Mutations in a minibinder designed against a bacterial DUF3168 domain-containing protein

The target was a bacterial DUF3168 domain-containing protein.

Target sequence: MQNFEKGVIQALKDVSINTQKYFGEFADPQKLDIDLNKTPIVFLDYTGSAPIGRIKENHEFYLYIAHLSYSNNETNRSNKHYELYDLFSDIKKALNLKSFDNSEPIKWEKKQKIFDAVTQKGYLTVFTQVFTAEI

Starting binder sequence: SLERLRRELEREAERQRRKLRERFGDDVRLEFDQTDEEISVRISGEDIPDLRVRMSLRDERAAPALFHLMRYVLVSNVESFVEAVERARR

The two are predicted to dock like this:
């Protein structure tokens, strides 16, 4: 499992998407404060598995995709590089139907907006993208 | 359980409301609303931008993480709000 997760994270990093394993960072305000200054950022979370036979399991993963849209003064970063739809497309292209650590190809599942906030820093959103892999 | 996390978040919202009331009286309000499918917080006041935060409870696998994120956003934005108002009053 560890090598599978490292492969997924590296595939996203290879296309310049800030990605890390989720270790409960949302409960650590100092770490989260740093991480949200580097949006868009993706956290990989392993959420469970179900057997599909006597040996293999279908493993479920969540990507938490956090994005902060800025005001005029924060537009020094190109908005084209932080467009959510382009980000979603890049993530899917990097991972969908790919194999890591001898897995079956990743199966792309549901995406949902699960959190939004209008804040003094801008508009923060978090989406989940679910995917599965037979291992 | 989600019930425990709901109570903890409600207590946090009450703490933040008290902080705002102590510093700003009735000039700033914090509204905290819960339903089975959503939790929302709004902070509003005269001549200040609104804070509005919403989290979905429909995905029970993601929901525990969102309670922590909501708490973070709530606490950090109250702190930033207090600092900004104090700076402007100087």
């Amino acid at each position: 499992m560890q090598n599978f997760e490292k492969g997924v994270i590296q595939a996203l990093k290879d296309v310049s998407i800030n990605t890390q394993k989720y270790f409960g960072e949302f409960a650590d305000p100092q770490k989260l404060d740093i991480d949200l200054n580097k949006t868009p950022i993706v956290f990989l979370d392993y959420t469970g598995s179900a057997p599909i036979g006597r040996i293999k399991e279908n493993h479920e993963f969540y990507l938490y995709i956090a994005h902060l849209s800025y005001s005029n003064n924060e537009t020094n970063r190109s908005n084209k590089h932080y467009e959510l739809y382009d980000l979603f497309s890049d993530i899917k292209k990097a991972l969908n139907l790919k194999s890591f650590d001898n897995s079956e190809p990743i199966k792309w599942e549901k995406k949902q907006k699960i959190f939004d906030a209008v804040t003094q820093k801008g508009y923060l959103t978090v989406f989940t993208q679910v995917f599965t892999a037979e291992i | 359980s989600l019930e425990r996390l709901r109570r903890e978040l409600e207590r946090e919202a009450e703490r933040q409301r008290r902080k705002l009331r102590e510093r700003f009286g009735d000039d700033v309000r914090l509204e905290f609303d819960q339903t089975d499918e959503e939790i929302s917080v709004r902070i509003s006041g005269e001549d200040i931008p609104d804070l509005r935060v919403r989290m979905s409870l429909r995905d029970e696998r993601a929901a525990p993480a969102l309670f922590h994120l909501m708490r973070y956003v709530l606490v950090s934005n109250v702190e930033s709000f207090v600092e900004a108002v104090e700076r402007a009053r100087r």

All structures and binding changes described here were predicted by computation, and none was measured in the laboratory.

Round 1 gave the binder threonine in place of Asp59, glycine in place of Leu66 and arginine in place of Tyr72, which made for a far worse predicted binder. Loop residue 59 lost its hydrogen bond to target Tyr62, and glycine in the second helix gave up Leu66's nonpolar contact with target Ile114 and Phe115. Arg72 still met target Pro29 but lacked the tyrosine's hydrogen bond to target Asp33. The binder shifted, and no single mutation could be blamed.

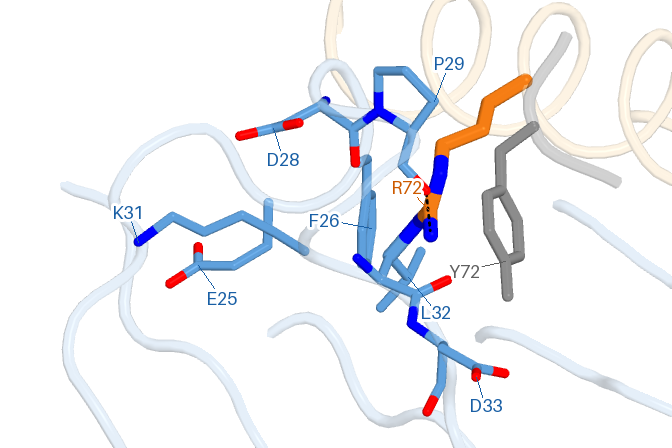
Arginine in place of binder Tyr72 near target Pro29, Leu32 and Asp33, with the old side chain gray, the new one orange and target residues blue. Dashes in these pictures mark polar contacts in a single prediction; the text goes by what most predictions agree on, which may be fewer bonds.

Round 2 placed tyrosine in place of Arg52, isoleucine in place of Arg54 and lysine in place of Val73, and the computed verdict was strongly detrimental. No reliable complex emerged. Both arginines belonged to the binder's third strand, which paired with the target through backbone hydrogen bonds. Helical Val73 had rested on target Phe115, a nonpolar setting that may have suited a charge poorly.

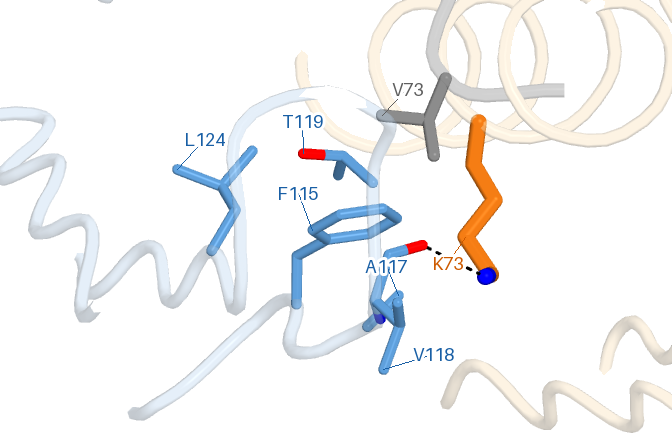
Lysine in place of binder Val73, with target Phe115, Ala117 and Leu124.

In round 3, with glutamine in place of Asn77, predicted binding deteriorated. The longer helical side chain kept its contact with target Thr119 and added a hydrogen bond to the backbone of target Gln120, so the contacts did not explain the decline.

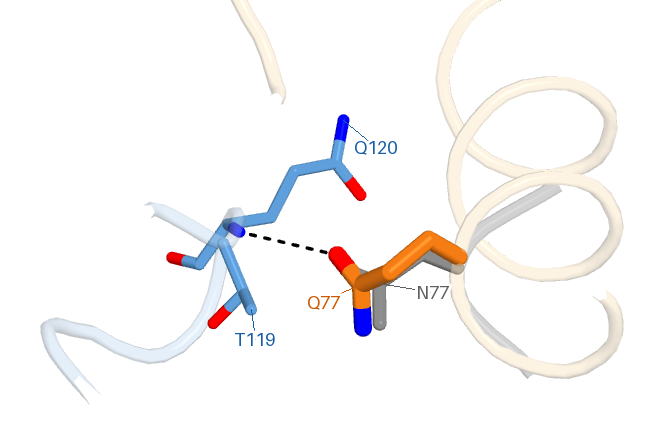
Glutamine in place of binder Asn77, with target Thr119 and Gln120.

The round 4 variant, with leucine in place of Met55, was predicted to bind more avidly than the parent sequence. Both side chains reached target Phe115 from the third strand, and the branched, less flexible leucine may have fitted more economically. Nearby contacts rearranged, with binder Leu66 trading target Phe115 for Phe26. This variant became the parent sequence.

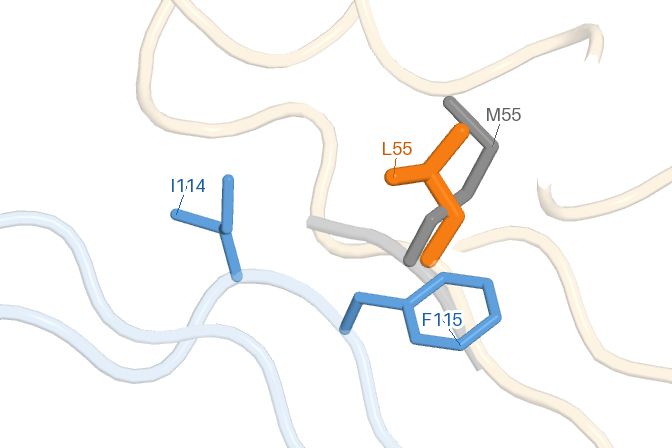
Leucine in place of binder Met55, with target Ile114 and Phe115.

After round 5 introduced tyrosine in place of Leu51, serine in place of Arg52 and lysine in place of Pro64, the modelled interface was plausibly more stable. At the start of the third strand, Tyr51 lay against target Thr119 and Gln120, where leucine had met Val118 and Thr119. Ser52 gave up a salt bridge to target Asp116 but kept the backbone hydrogen bond to target Val118. Position 64 had no lasting target contact, although removing proline may have steadied the helix. The contributions could not be separated, and all three mutations were carried forward.

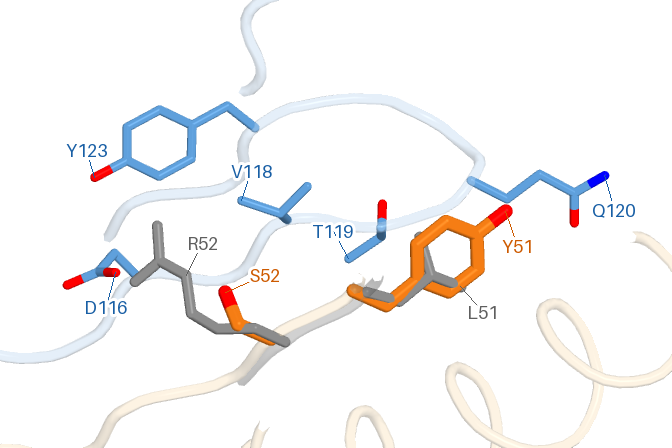
Tyrosine in place of binder Leu51 and serine in place of Arg52, with target Asp116, Val118, Thr119 and Gln120.

In round 6, histidine in place of Leu55, phenylalanine in place of Leu69 and arginine in place of Glu83 made for a far worse binder in the prediction. The binder moved, and none of the new residues held a target contact. Leu69 had sat among target Phe26, Leu32 and Phe115, where a rigid ring may have fitted poorly, though the more polar His55 could also have contributed.

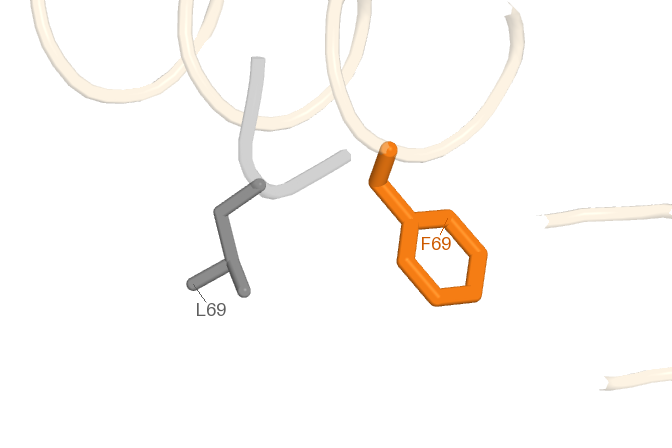
Phenylalanine in place of binder Leu69, with the old binder overlaid on the new pose and no target residue near enough to draw.

Round 7 combined lysine in place of Arg54, serine in place of Ala65 and phenylalanine in place of Tyr72, and was predicted to be inconsequential. Lys54 kept the backbone hydrogen bond to target Asp116 but not the salt bridge. Phe72, lacking a hydroxyl, lost the bond to target Asp33 while staying on Pro29, and Ser65 gained a hydrogen bond to target Tyr64. These changes may have been minor or offsetting, and none was kept.

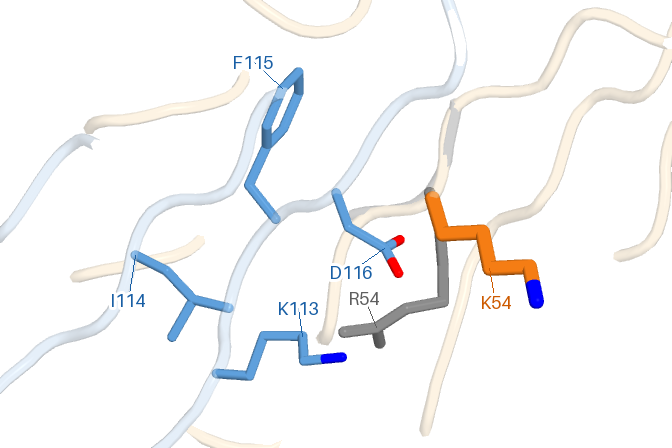
Lysine in place of binder Arg54, with target Lys113, Phe115 and Asp116.

With methionine in place of Glu83 in round 8, predicted binding remained comparable. The glutamate had only grazed target Gln120 and methionine made no persistent contact, suggesting a peripheral position. The parent sequence was retained.

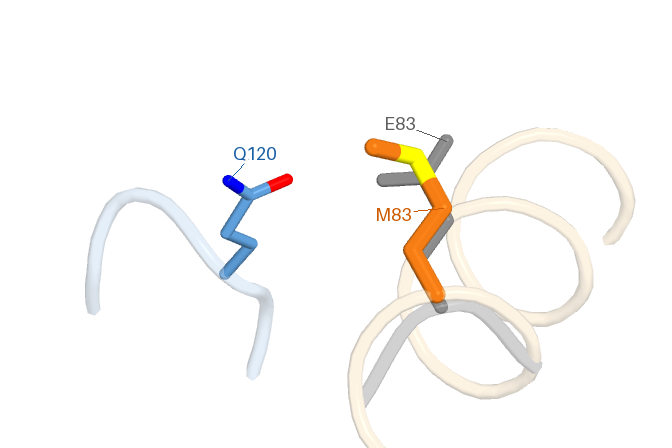
Methionine in place of binder Glu83, with target Gln120.

The round 9 variant, carrying glutamate in place of Asp59, isoleucine in place of Leu66 and histidine in place of Leu69, was expected to bind far less avidly than the parent sequence. Its placement on the target was uncertain. Both leucines had covered target Phe26 and Phe115, where polar histidine or β-branched isoleucine may have been a poor match. The longer Glu59 might also have missed target Tyr62.

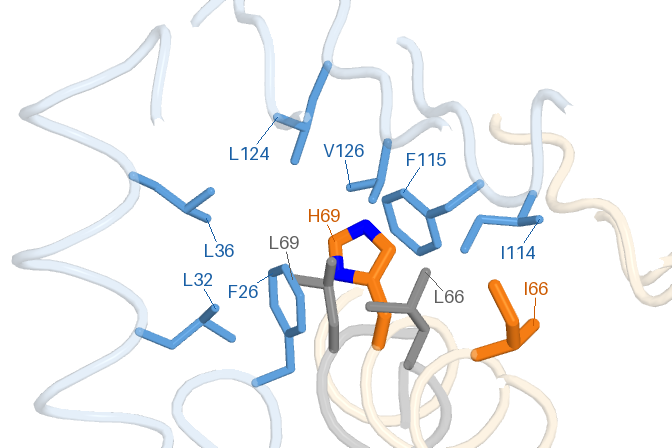
Isoleucine in place of binder Leu66 and histidine in place of Leu69, overlaid on the earlier pose with target Phe26, Leu32, Ile114 and Phe115.

Round 10 put tryptophan in place of each of Ser56, Ala62 and Leu69, and the modelled interface was plausibly much less stable. All three rings reached more target residues, with Trp69 extending to Leu36 and Leu124. However, binder Arg61 exchanged its salt bridge to target Asp45 for one to Glu60, and binder Leu66 left target Phe26. The added bulk may have displaced well-fitted neighbors.

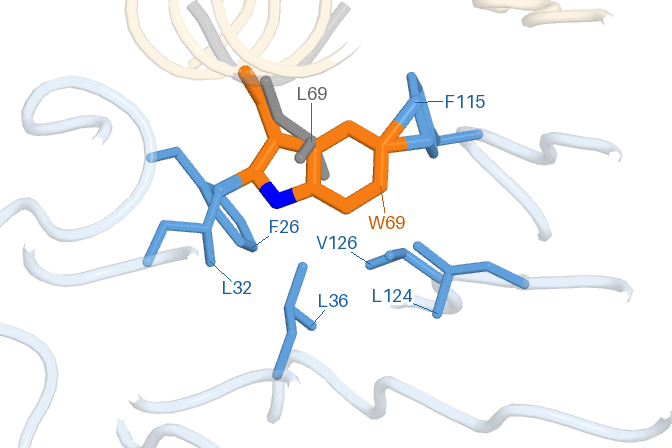
Tryptophan in place of binder Leu69, with target Phe26, Leu32, Leu36, Phe115 and Leu124.

In round 11, leucine in place of binder Phe32, glutamate in place of Gln34 and glycine in place of His68 left the binder about unchanged in predicted strength. Positions 32 and 34, in its first strand, made no steady target contact. Helical His68 had leaned on target Ala27, which glycine only brushed, while binder Leu69 gained a possibly compensating backbone hydrogen bond to target Phe26. The mutations were not adopted.

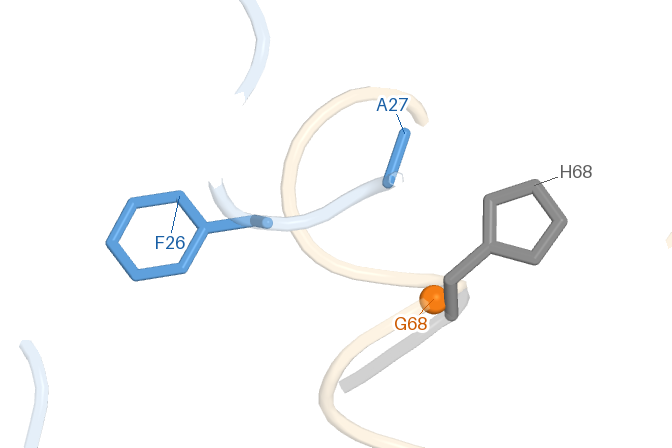
Glycine in place of binder His68, with target Phe26 and Ala27.

Round 12 tested valine in place of Arg54, and the computed verdict was inconsequential. Valine, which suits strands, preserved the backbone hydrogen bond to target Asp116 without the salt bridge. This isolated mutation suggested that the charge pair was dispensable. Arg54 stayed in the parent sequence.

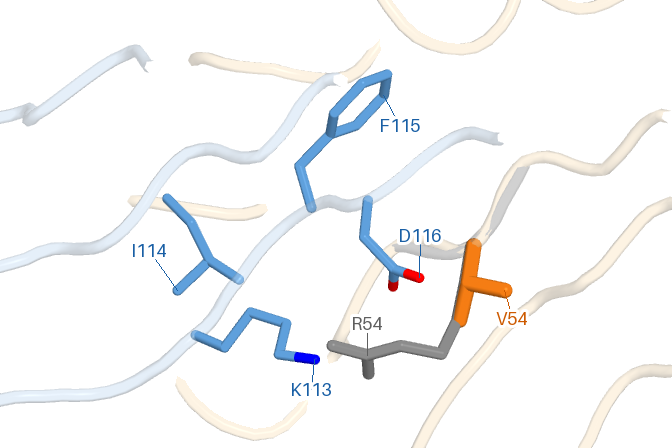
Valine in place of binder Arg54, with target Lys113, Phe115 and Asp116.

After round 13 brought leucine in place of Tyr51, glycine in place of His68 and alanine in place of Val78, predicted binding remained comparable. Leu51 returned to target Val118 and Thr119, Gly68 again skimmed target Ala27, and position 78 stayed off the interface. This cast doubt on tyrosine as the sole source of the round 5 gain. The parent sequence stood.

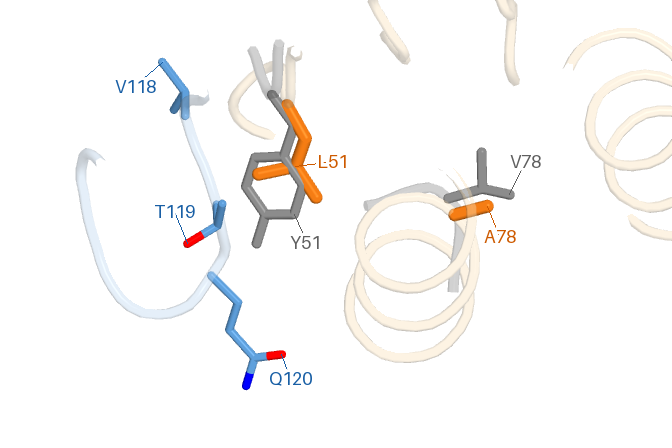
Leucine in place of binder Tyr51 and alanine in place of Val78, with target Val118, Thr119 and Gln120.

The round 14 variant, with lysine in place of Arg54, leucine in place of Ser56 and lysine in place of Leu66, was predicted to bind far less avidly than the parent sequence. The binder shifted, losing the strand-pairing hydrogen bonds at positions 52, 54 and 56. Of Leu66's target partners, Phe26, Ile114, Phe115 and Val126, lysine retained only Ile114. Since Lys54 had been tolerated in round 7, a charge on this nonpolar patch or bulk at position 56 was the likelier cause.

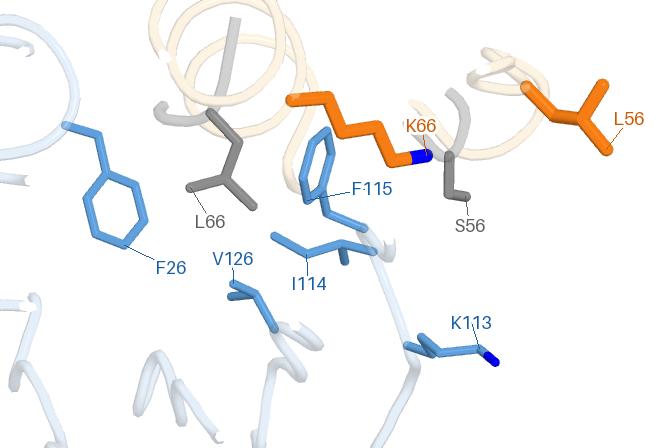
Leucine in place of binder Ser56 and lysine in place of Leu66, with target Phe26, Ile114, Phe115 and Val126.

With histidine in place of Arg54, alanine in place of Ser56 and histidine in place of Tyr72 in round 15, the computed interface was plausibly much less stable. No dependable pose was obtained. Positions 54 and 72 had accepted other residues, and Ser56 had bonded to target Ile114 through its backbone, so the earlier contacts identified no clear cause.

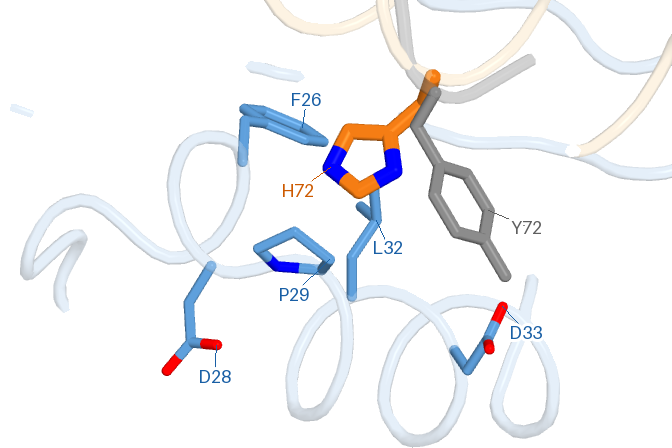
Histidine in place of binder Tyr72, overlaid on the earlier pose with target Pro29, Leu32 and Asp33.

In round 16, methionine in place of Ala62 made for a worse predicted binder. Alanine in the second helix had rested on target Ile114, and methionine also reached target Tyr62, Tyr64 and Thr128. Binder Asp59 and Arg61, however, no longer lay against target Tyr62, and Arg61 lost its salt bridge to target Asp45. As with tryptophan here, a larger residue appeared to crowd its neighbors.

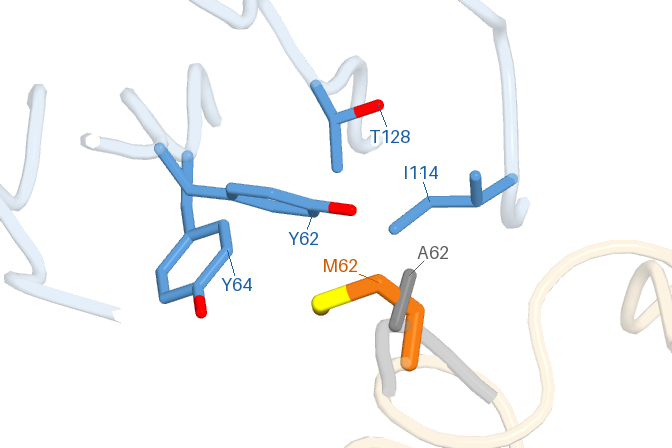
Methionine in place of binder Ala62, with target Tyr62, Tyr64, Ile114 and Thr128.

Round 17 introduced methionine in place of Ser52, lysine in place of Asp59 and valine in place of His68, and was predicted to be strongly detrimental. The complex could not be modelled reliably. Lysine could not have accepted a hydrogen bond from target Tyr62 as aspartate could, and valine is poorly suited to helices, but neither mutation was tested alone.

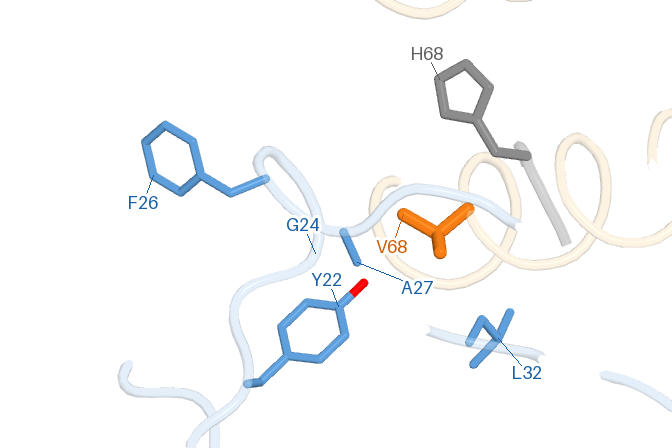
Valine in place of binder His68, with target Tyr22, Phe26 and Ala27.

The best design was that of round 5, carrying Tyr51, Ser52, Leu55 and Lys64. It had a confidently modelled interface and was predicted to bind far better than the starting binder.

Final binder sequence: SLERLRRELEREAERQRRKLRERFGDDVRLEFDQTDEEISVRISGEDIPDYSVRLSLRDERAAKALFHLMRYVLVSNVESFVEAVERARR

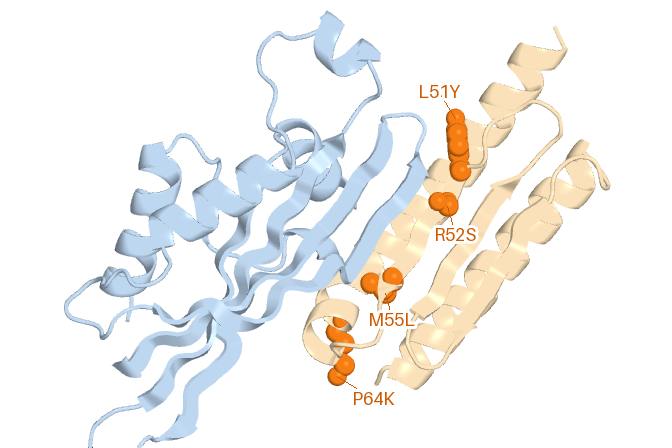
The final complex, with the target pale blue, the binder pale orange and side chains that differ from the start as orange spheres.

Overall, the predictions favored a binder strand paired through the backbone of positions 52, 54 and 56 with target Val118, Asp116 and Ile114, without needing salt bridges to Asp116. Beside it, they favored nonpolar cover for the target patch around Phe26 and Phe115, supplied by binder Val53, Leu66, Leu69, Met70 and Val73, with leucine preferred to methionine at 55. Small alanine at 62 fared better than methionine, and asparagine at 77 better than glutamine. The preferred designs also kept Ser56, Asp59 against target Tyr62 and an aromatic ring at 72 against target Pro29, although none was tested alone. Positions 51, 54, 68 and 83 tolerated some substitutions. The predictions argued against added bulk at 62 and, from combined mutations only, against bulk at 56 or 69 and charged or polar residues facing the nonpolar patch.